# Designing a minibinder for a Streptomyces DUF3846 domain-containing protein

Target: MSAAFALVLRPDSSFDVIEWRSTGDTLNTLYREIDCTSIAVVDLSSEVSMWLDDEGMFKNSPVNIPALTLYAISAPVHQPYHGTAVFTGGPDARGDTTGLTLDQCRALLKLAGINAPTVPAPRAN

Starting binder: SRFIRVEIEVEESGPEGERRYVVRIPFEVPEGERERWTAERVRENLEAALRAVEEADPRYRFRLEVEEA

A model of the two together, with the target as the first chain:
């Protein structure tokens, strides 16, 4: 399966699967999808990264319960995550942020408690 | 398959009022990880995470239920 996607997961449990090209304009994609000017990254594993608004708590954005539960199932978490989360792959050998496969996106949605038996067609970004 | 049923009752308060809802997660335990992932461990991780949110963000209160299905 091609690792050409990212998962956008929102505090209200709405989501999008988007196209993700590691050589594209990935930073502007993150700014647009998260609606922020300063991003932070949290690594779930060597294969999955979560991107968030670095200022989400300051802006009083809602806590992203689906993203929090997804991470907390695997490891202790001692801080909240706010606003829209974007999940990508990890860095490749060149340091570029890779995408996820559709199977990885489905697995993340399942772990977040979102029932999506068929993942919608990916959205262009 | 082995499932752990997670329910998180969320109370979200703010200047515009209160919102209450339930997040339900049918966490499916991977076949090779049954001894690693028990209902007790899932409860411990989630309880710590939800407590951290309550301590950091006064808008939120939670009630957690975790059990094997």
């Amino acid at each position: 399966m091609s690792a050409a996607f990212a998962l956008v997961l929102r505090p209200d449990s709405s989501f999008d699967v988007i196209e993700w090209r590691s050589t594209g304009d990935t930073l502007n994609t993150l700014y647009r999808e998260i609606d922020c000017t300063s991003i932070a990254v949290v690594d779930l594993s060597s294969e999955v990264s979560m991107w968030l608004d670095d200022e989400g708590m300051f802006k009083n954005s809602p806590v992203n319960i689906p993203a929090l539960t997804l991470y907390a199932i695997s490891a202790p978490v001692h801080q909240p995550y706010h606003g829209t989360a974007v999940f990508t792959g990890g860095p490749d050998a060149r340091g570029d942020t890779t995408g996820l496969t559709l199977d990885q996106c489905r697995a993340l949605l399942k772990l977040a408690g979102i029932n999506a038996p068929t993942v919608p067609a990916p959205r262009a970004n | 398959s082995r499932f752990i049923r997670v329910e998180i009752e969320v109370e979200e308060s703010g200047p515009e009022g209160e919102r209450r809802y339930v997040v339900r997660i049918p966490f499916e335990v991977p076949e090779g990880e049954r001894e690693r992932w028990t209902a007790e461990r899932v409860r411990e991780n989630l309880e710590a995470a939800l407590r951290a949110v309550e301590e950091a963000d006064p808008r939120y209160r939670f009630r957690l239920e975790v059990e094997e299905a």

All structures and binding effects here are computed predictions, with no experimental measurements behind them.

## 1. F62W

What happens with tryptophan in the binder's third strand? The mutant comes out far behind the starting design in the prediction. F62 rests against target I65, whereas the mutant cannot be placed reliably on the target. The larger ring may not fit.

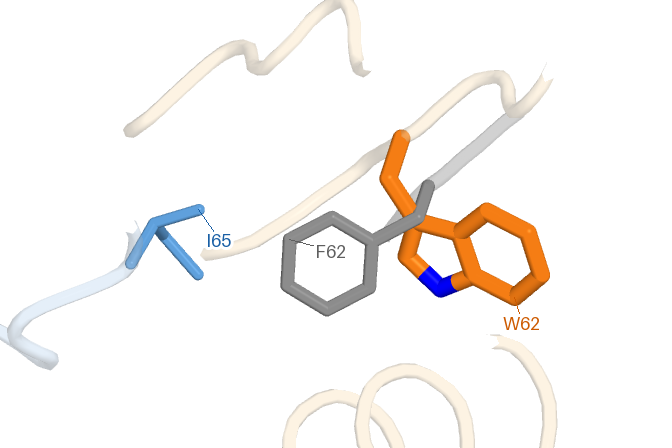
F62W beside target I65, with the old side chain gray, the new one orange and target residues blue. Only one of the repeated predictions is pictured each time, with dashes for its possible hydrogen bonds; some don't hold up in repeat predictions, and the text doesn't count them.

## 2. E12N/F62Y

What about tyrosine there, with asparagine in the first strand? This pair underperforms badly in silico, and its binding mode is uncertain. Tyrosine brings a polar hydroxyl toward the target's nonpolar I65, while E12 only grazed target P62. Either substitution could be responsible.

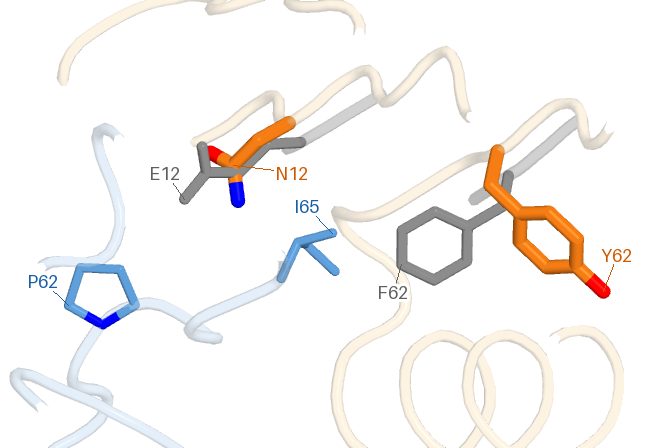
E12N/F62Y with target P62 and I65.

## 3. N45D/L46R

How does the binder's helix respond to two new charges? The prediction puts this mutant far behind, with no dependable placement. N45 hydrogen-bonds to the backbone of target A72, and L46 lies against target T69. Aspartate lacks asparagine's hydrogen-bond donor, and arginine is costly to bury, so both are plausible causes.

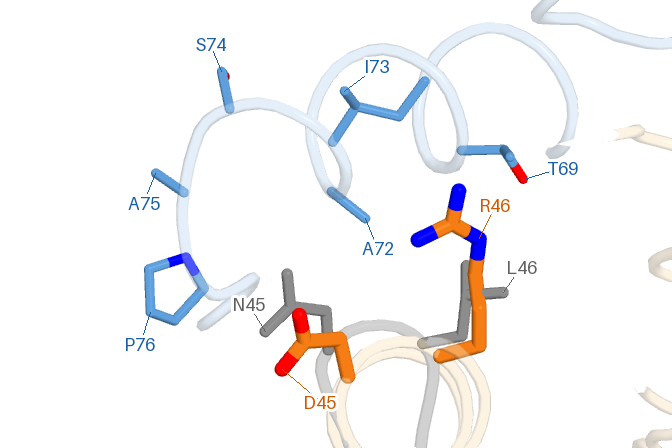
N45D/L46R with target T69, A72, I73 and their neighbors.

## 4. E28Q/D57M

And if two acidic residues become neutral? The mutant falls far behind in silico, its position unresolved. E28, in the second strand, forms a salt bridge with target K110, and loop residue D57 hydrogen-bonds to target H82. Glutamine lacks the charge for the former, and methionine is poorly suited to the latter.

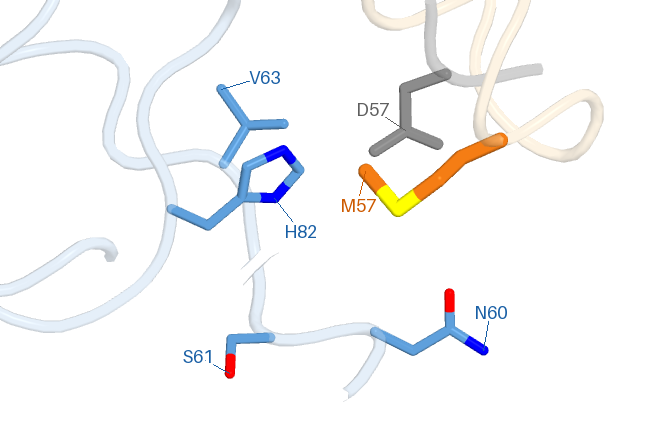
D57M with target N60, S61, V63 and H82.

## 5. E12K/R36L

What follows from reversing one charge and removing another? The result is a large predicted setback, without a trustworthy pose. E12 only brushes target P62, as loop residue R36 does target S74. Such faint contacts do not explain the outcome.

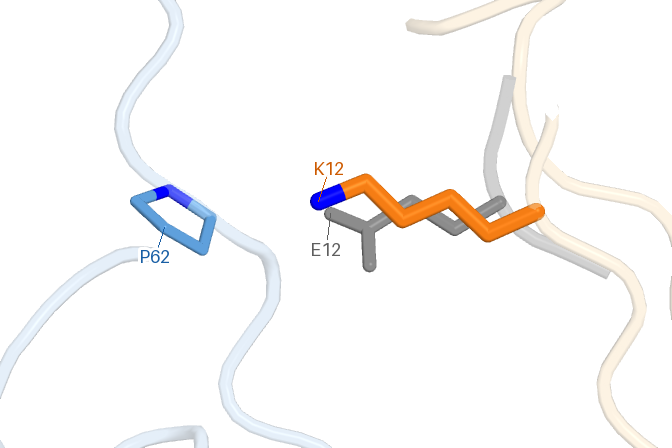
E12K beside target P62.

## 6. D57T

How does threonine do in the loop after the helix? It comes out behind in the prediction. T57 still touches target H82, but the hydrogen bond is gone. Elsewhere, binder L46 gains target A72, and binder I25 loses target G113. Touching the histidine seems a poor replacement for bonding to it.

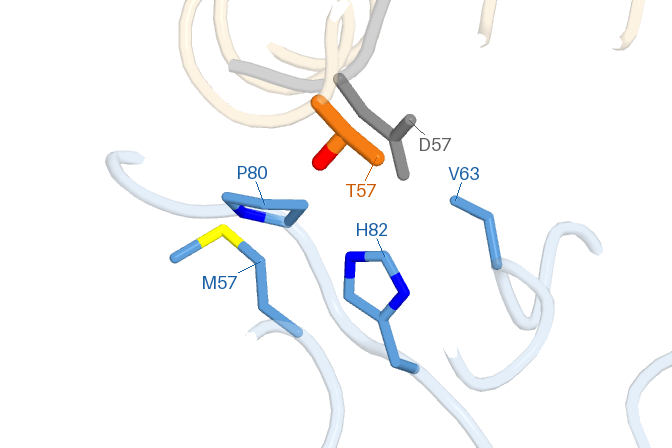
D57T with target M57, V63, P80 and H82.

## 7. A49L

What does leucine do midway along the helix? It underperforms heavily in silico, and no convincing complex emerges. A49 nestles against target L68 and V77. That nonpolar site suits leucine's chemistry, so the likely problem is size.

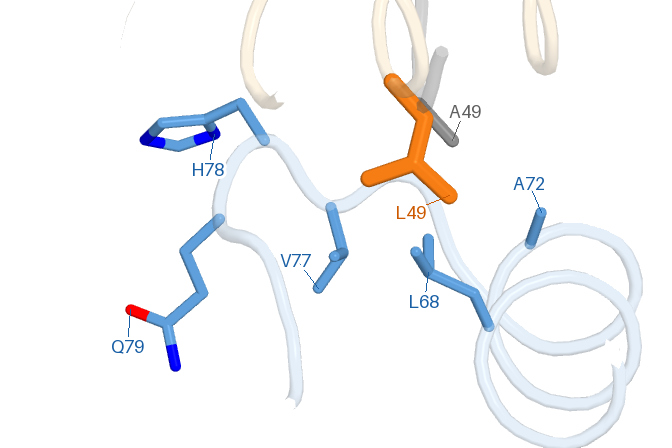
A49L with target L68, A72, V77 and nearby residues.

## 8. A48Q/A52L

Suppose two other helix alanines grow instead? This mutant comes out far ahead in the prediction and becomes the working design. A48 had no stable contact, but Q48 hydrogen-bonds to the backbone of target V77. A52 only skimmed target V77 and P80, whereas L52 lies along H78, Q79 and P80. Binder L46 also picks up target A72.

The longer side chains appear to reach a target loop that alanine left mostly uncovered, though their separate contributions are unknown.

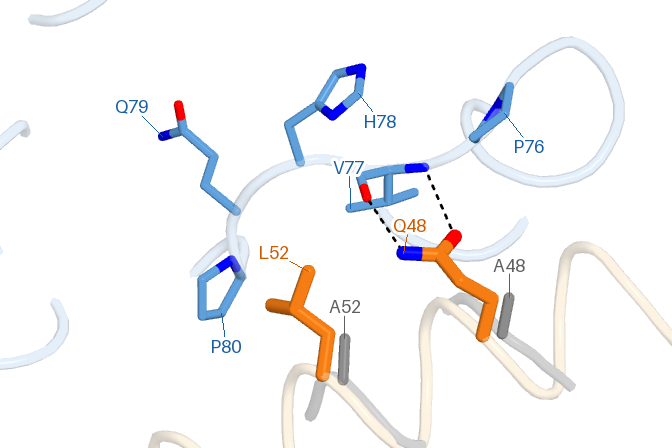
A48Q/A52L along the target loop from P76 to P80.

## 9. E12L/A49I

How do two branched, nonpolar side chains fare? They trail the working design by a wide predicted margin, leaving the pose in doubt. E12 had little contact with target P62. Isoleucine may crowd target L68 and V77 where A49 fitted, echoing A49L, although E12L could contribute.

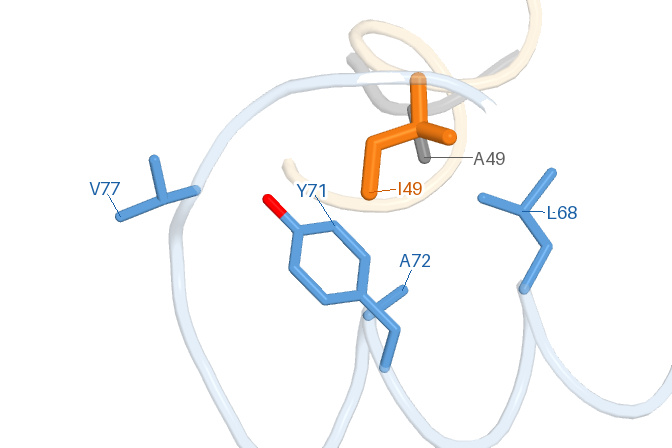
A49I with target L68, Y71, A72 and V77.

## 10. E7V/R24P

What about valine in the first strand and proline in the second? The mutant outperforms the working design in silico, and both substitutions are carried forward. Position 7 has no lasting target contact before or after, and position 24 gives up a faint one with target G113. Binder V42 now meets target I73, while L46 loses A72. The contacts offer no clear explanation, so the benefit may be indirect, through the shape of the strands.

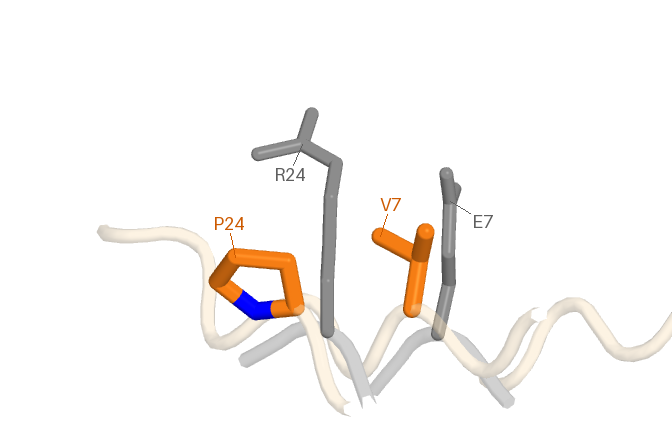
E7V/R24P, with no target residue close enough to be drawn.

## 11. P24M/A49R

What if that proline becomes methionine and the helix receives an arginine? The pair lands far behind in the prediction, with no reliable pose. P24 makes no regular target contact, while arginine puts bulk and charge where A49 meets target L68 and V77. Every larger residue tried at 49 has done poorly, though removing the proline may also matter.

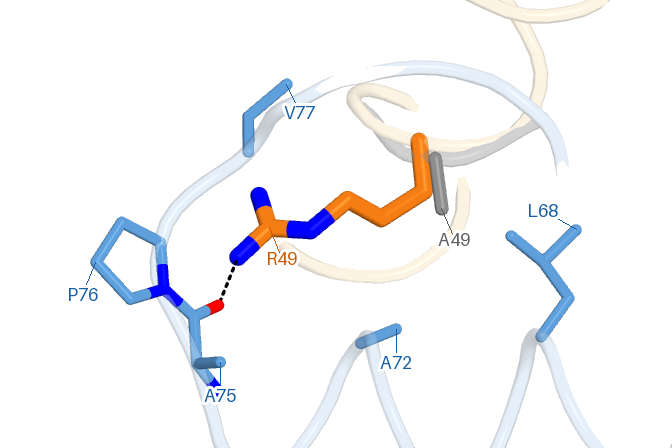
A49R with target L68, A72, V77 and their neighbors.

## 12. R59Q/Y60L

How does the binder take substitutions where a loop enters its third strand? It underperforms sharply in silico and cannot be positioned with confidence. Binder R59 touches target N60 and hydrogen-bonds to the backbone of N60 and S61. Binder Y60 both rests on target V63 and bonds to its backbone. Glutamine has less reach than arginine, and leucine's side chain cannot hydrogen-bond.

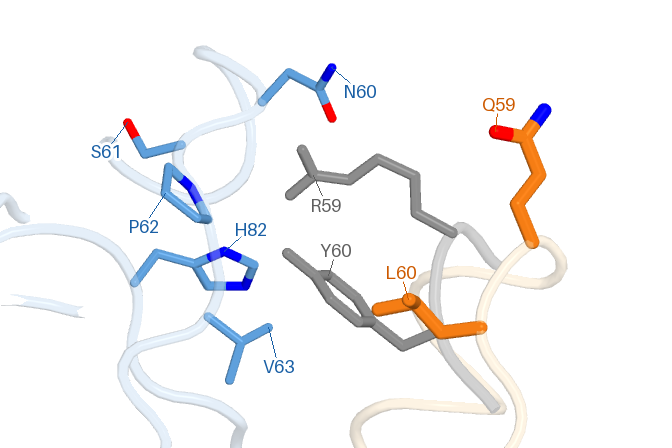
R59Q/Y60L with target N60, S61, P62, V63 and H82.

## 13. F27I/L52F

What comes of removing a ring from the second strand and adding one to the helix? The prediction is about level, so the working design stays. I27 keeps target I73 and L111 but loses T69, and F52 keeps target H78, Q79 and P80 but loses V77.

Elsewhere, binder I8 and P30 gain target I65 and L111 respectively, E28 forms a backbone-to-backbone hydrogen bond with target K110, and V53 loses target P80. Gains and losses may cancel.

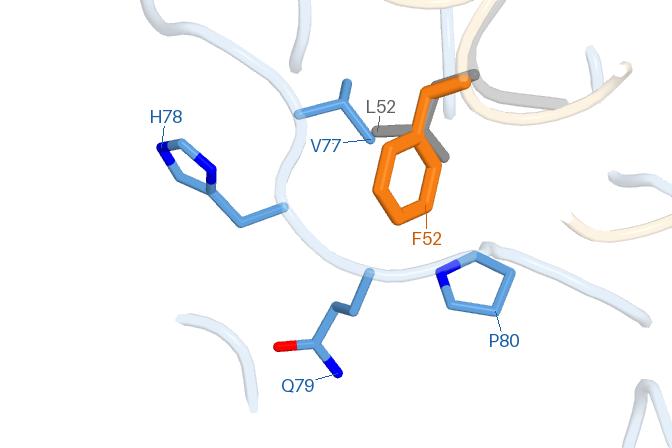
L52F with target V77, H78, Q79 and P80.

## 14. R59Q/Y60S

What if serine accompanies the glutamine this time? The mutant comes out far behind in silico, its placement again uncertain. Serine has a hydroxyl but is probably too short to reach target V63 as tyrosine does. R59's bonds to the backbone of target N60 and S61 are also at stake, so neither substitution can be singled out.

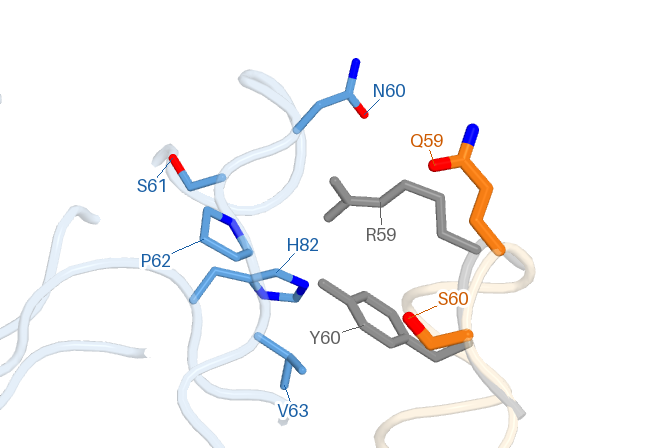
R59Q/Y60S laid onto the earlier design's pose, with target N60, S61, P62, V63 and H82.

## 15. F27M

How does methionine alone do in the second strand? It comes out ahead in the prediction and joins the working design. M27 retains target I73 and L111 and gives up T69. Binder I8 gains target I65, I25 gains target A112, and E28 makes the backbone hydrogen bond with target K110. Q48 loses its bond to target V77.

Flexible methionine may let the strand settle more comfortably. F27I/L52F shared several of these shifts without a net gain, so they cannot be the whole explanation.

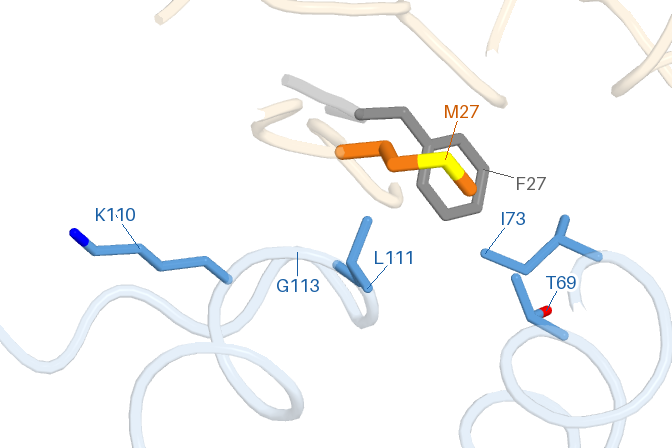
F27M with target T69, I73, K110, L111 and G113.

## 16. Y60F

What happens when tyrosine loses only its hydroxyl? The mutant underperforms by a large margin in silico. Binder F60 still sits against target V63, but the hydrogen bond to that residue's backbone disappears. This isolated substitution strongly suggests that the bond matters, in keeping with both mutants that put leucine or serine here.

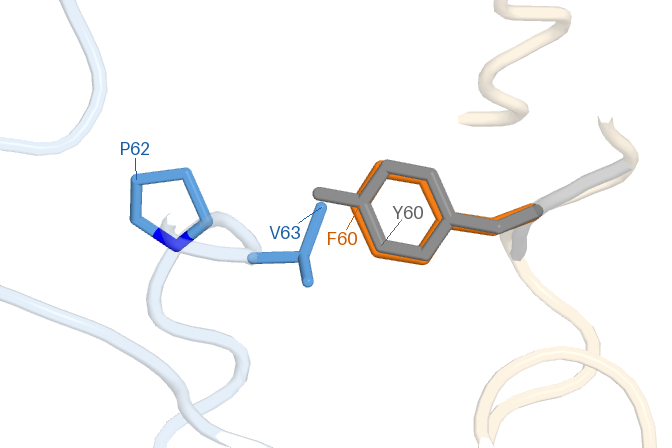
Y60F with target P62 and V63.

## 17. L46V/F62M

And with different nonpolar residues in the helix and third strand? The prediction shows little change, and neither substitution is kept. L46 rested on target T69, while the shorter V46 only brushes T69, A72 and I73. By now binder F62 merely grazes target V63 and I65, and M62 just grazes I65. Q48 regains its bond to target V77. Both positions seem to tolerate these modest nonpolar replacements.

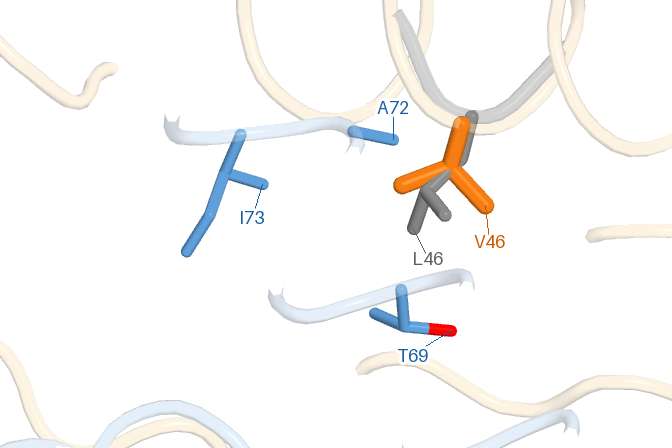
L46V with target T69, A72 and I73.

## The resulting design and what the target wants

The best design carries E7V/R24P/F27M/A48Q/A52L and comes out far ahead of the start in silico, with a confidently predicted interface.

Its sequence: SRFIRVVIEVEESGPEGERRYVVPIPMEVPEGERERWTAERVRENLEQALRLVEEADPRYRFRLEVEEA

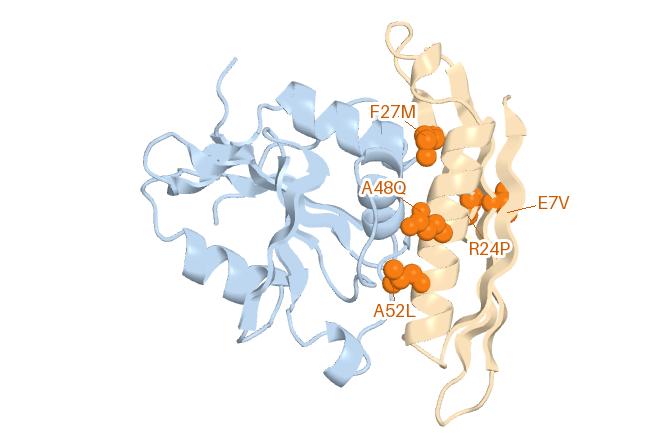
The final complex, with the target pale blue, the binder pale orange and side chains that differ from the start as orange spheres.

The predictions favor a binder helix fitted closely to the target's nonpolar surface. That means a small alanine at 49 against target L68 and V77, flanked by nonpolar L46 on target T69 and V53 on target V63, L68 and P80. A larger nonpolar residue at 52 covers the target's V77 to P80 loop. It arrived together with Q48, whose hydrogen bond comes and goes.

On the binder's second strand, methionine is preferred to phenylalanine at 27, facing target I73 and L111, with I25 against target T69 and A112 and E28 bonded to the backbone of target K110. V7 and P24 help as a pair, without steady target contact.

The predictions also favor specific polar partners, most clearly binder Y60 for the backbone of target V63 and binder D57 for target H82. Binder N45 and R59 bond to the target backbone at A72 and at N60 and S61, though they were only changed in pairs. The substitutions to avoid are those that add bulk at 49, enlarge the ring at 62, bring charge to 45 and 46 together, or remove the hydrogen-bonding groups at 57 and 60.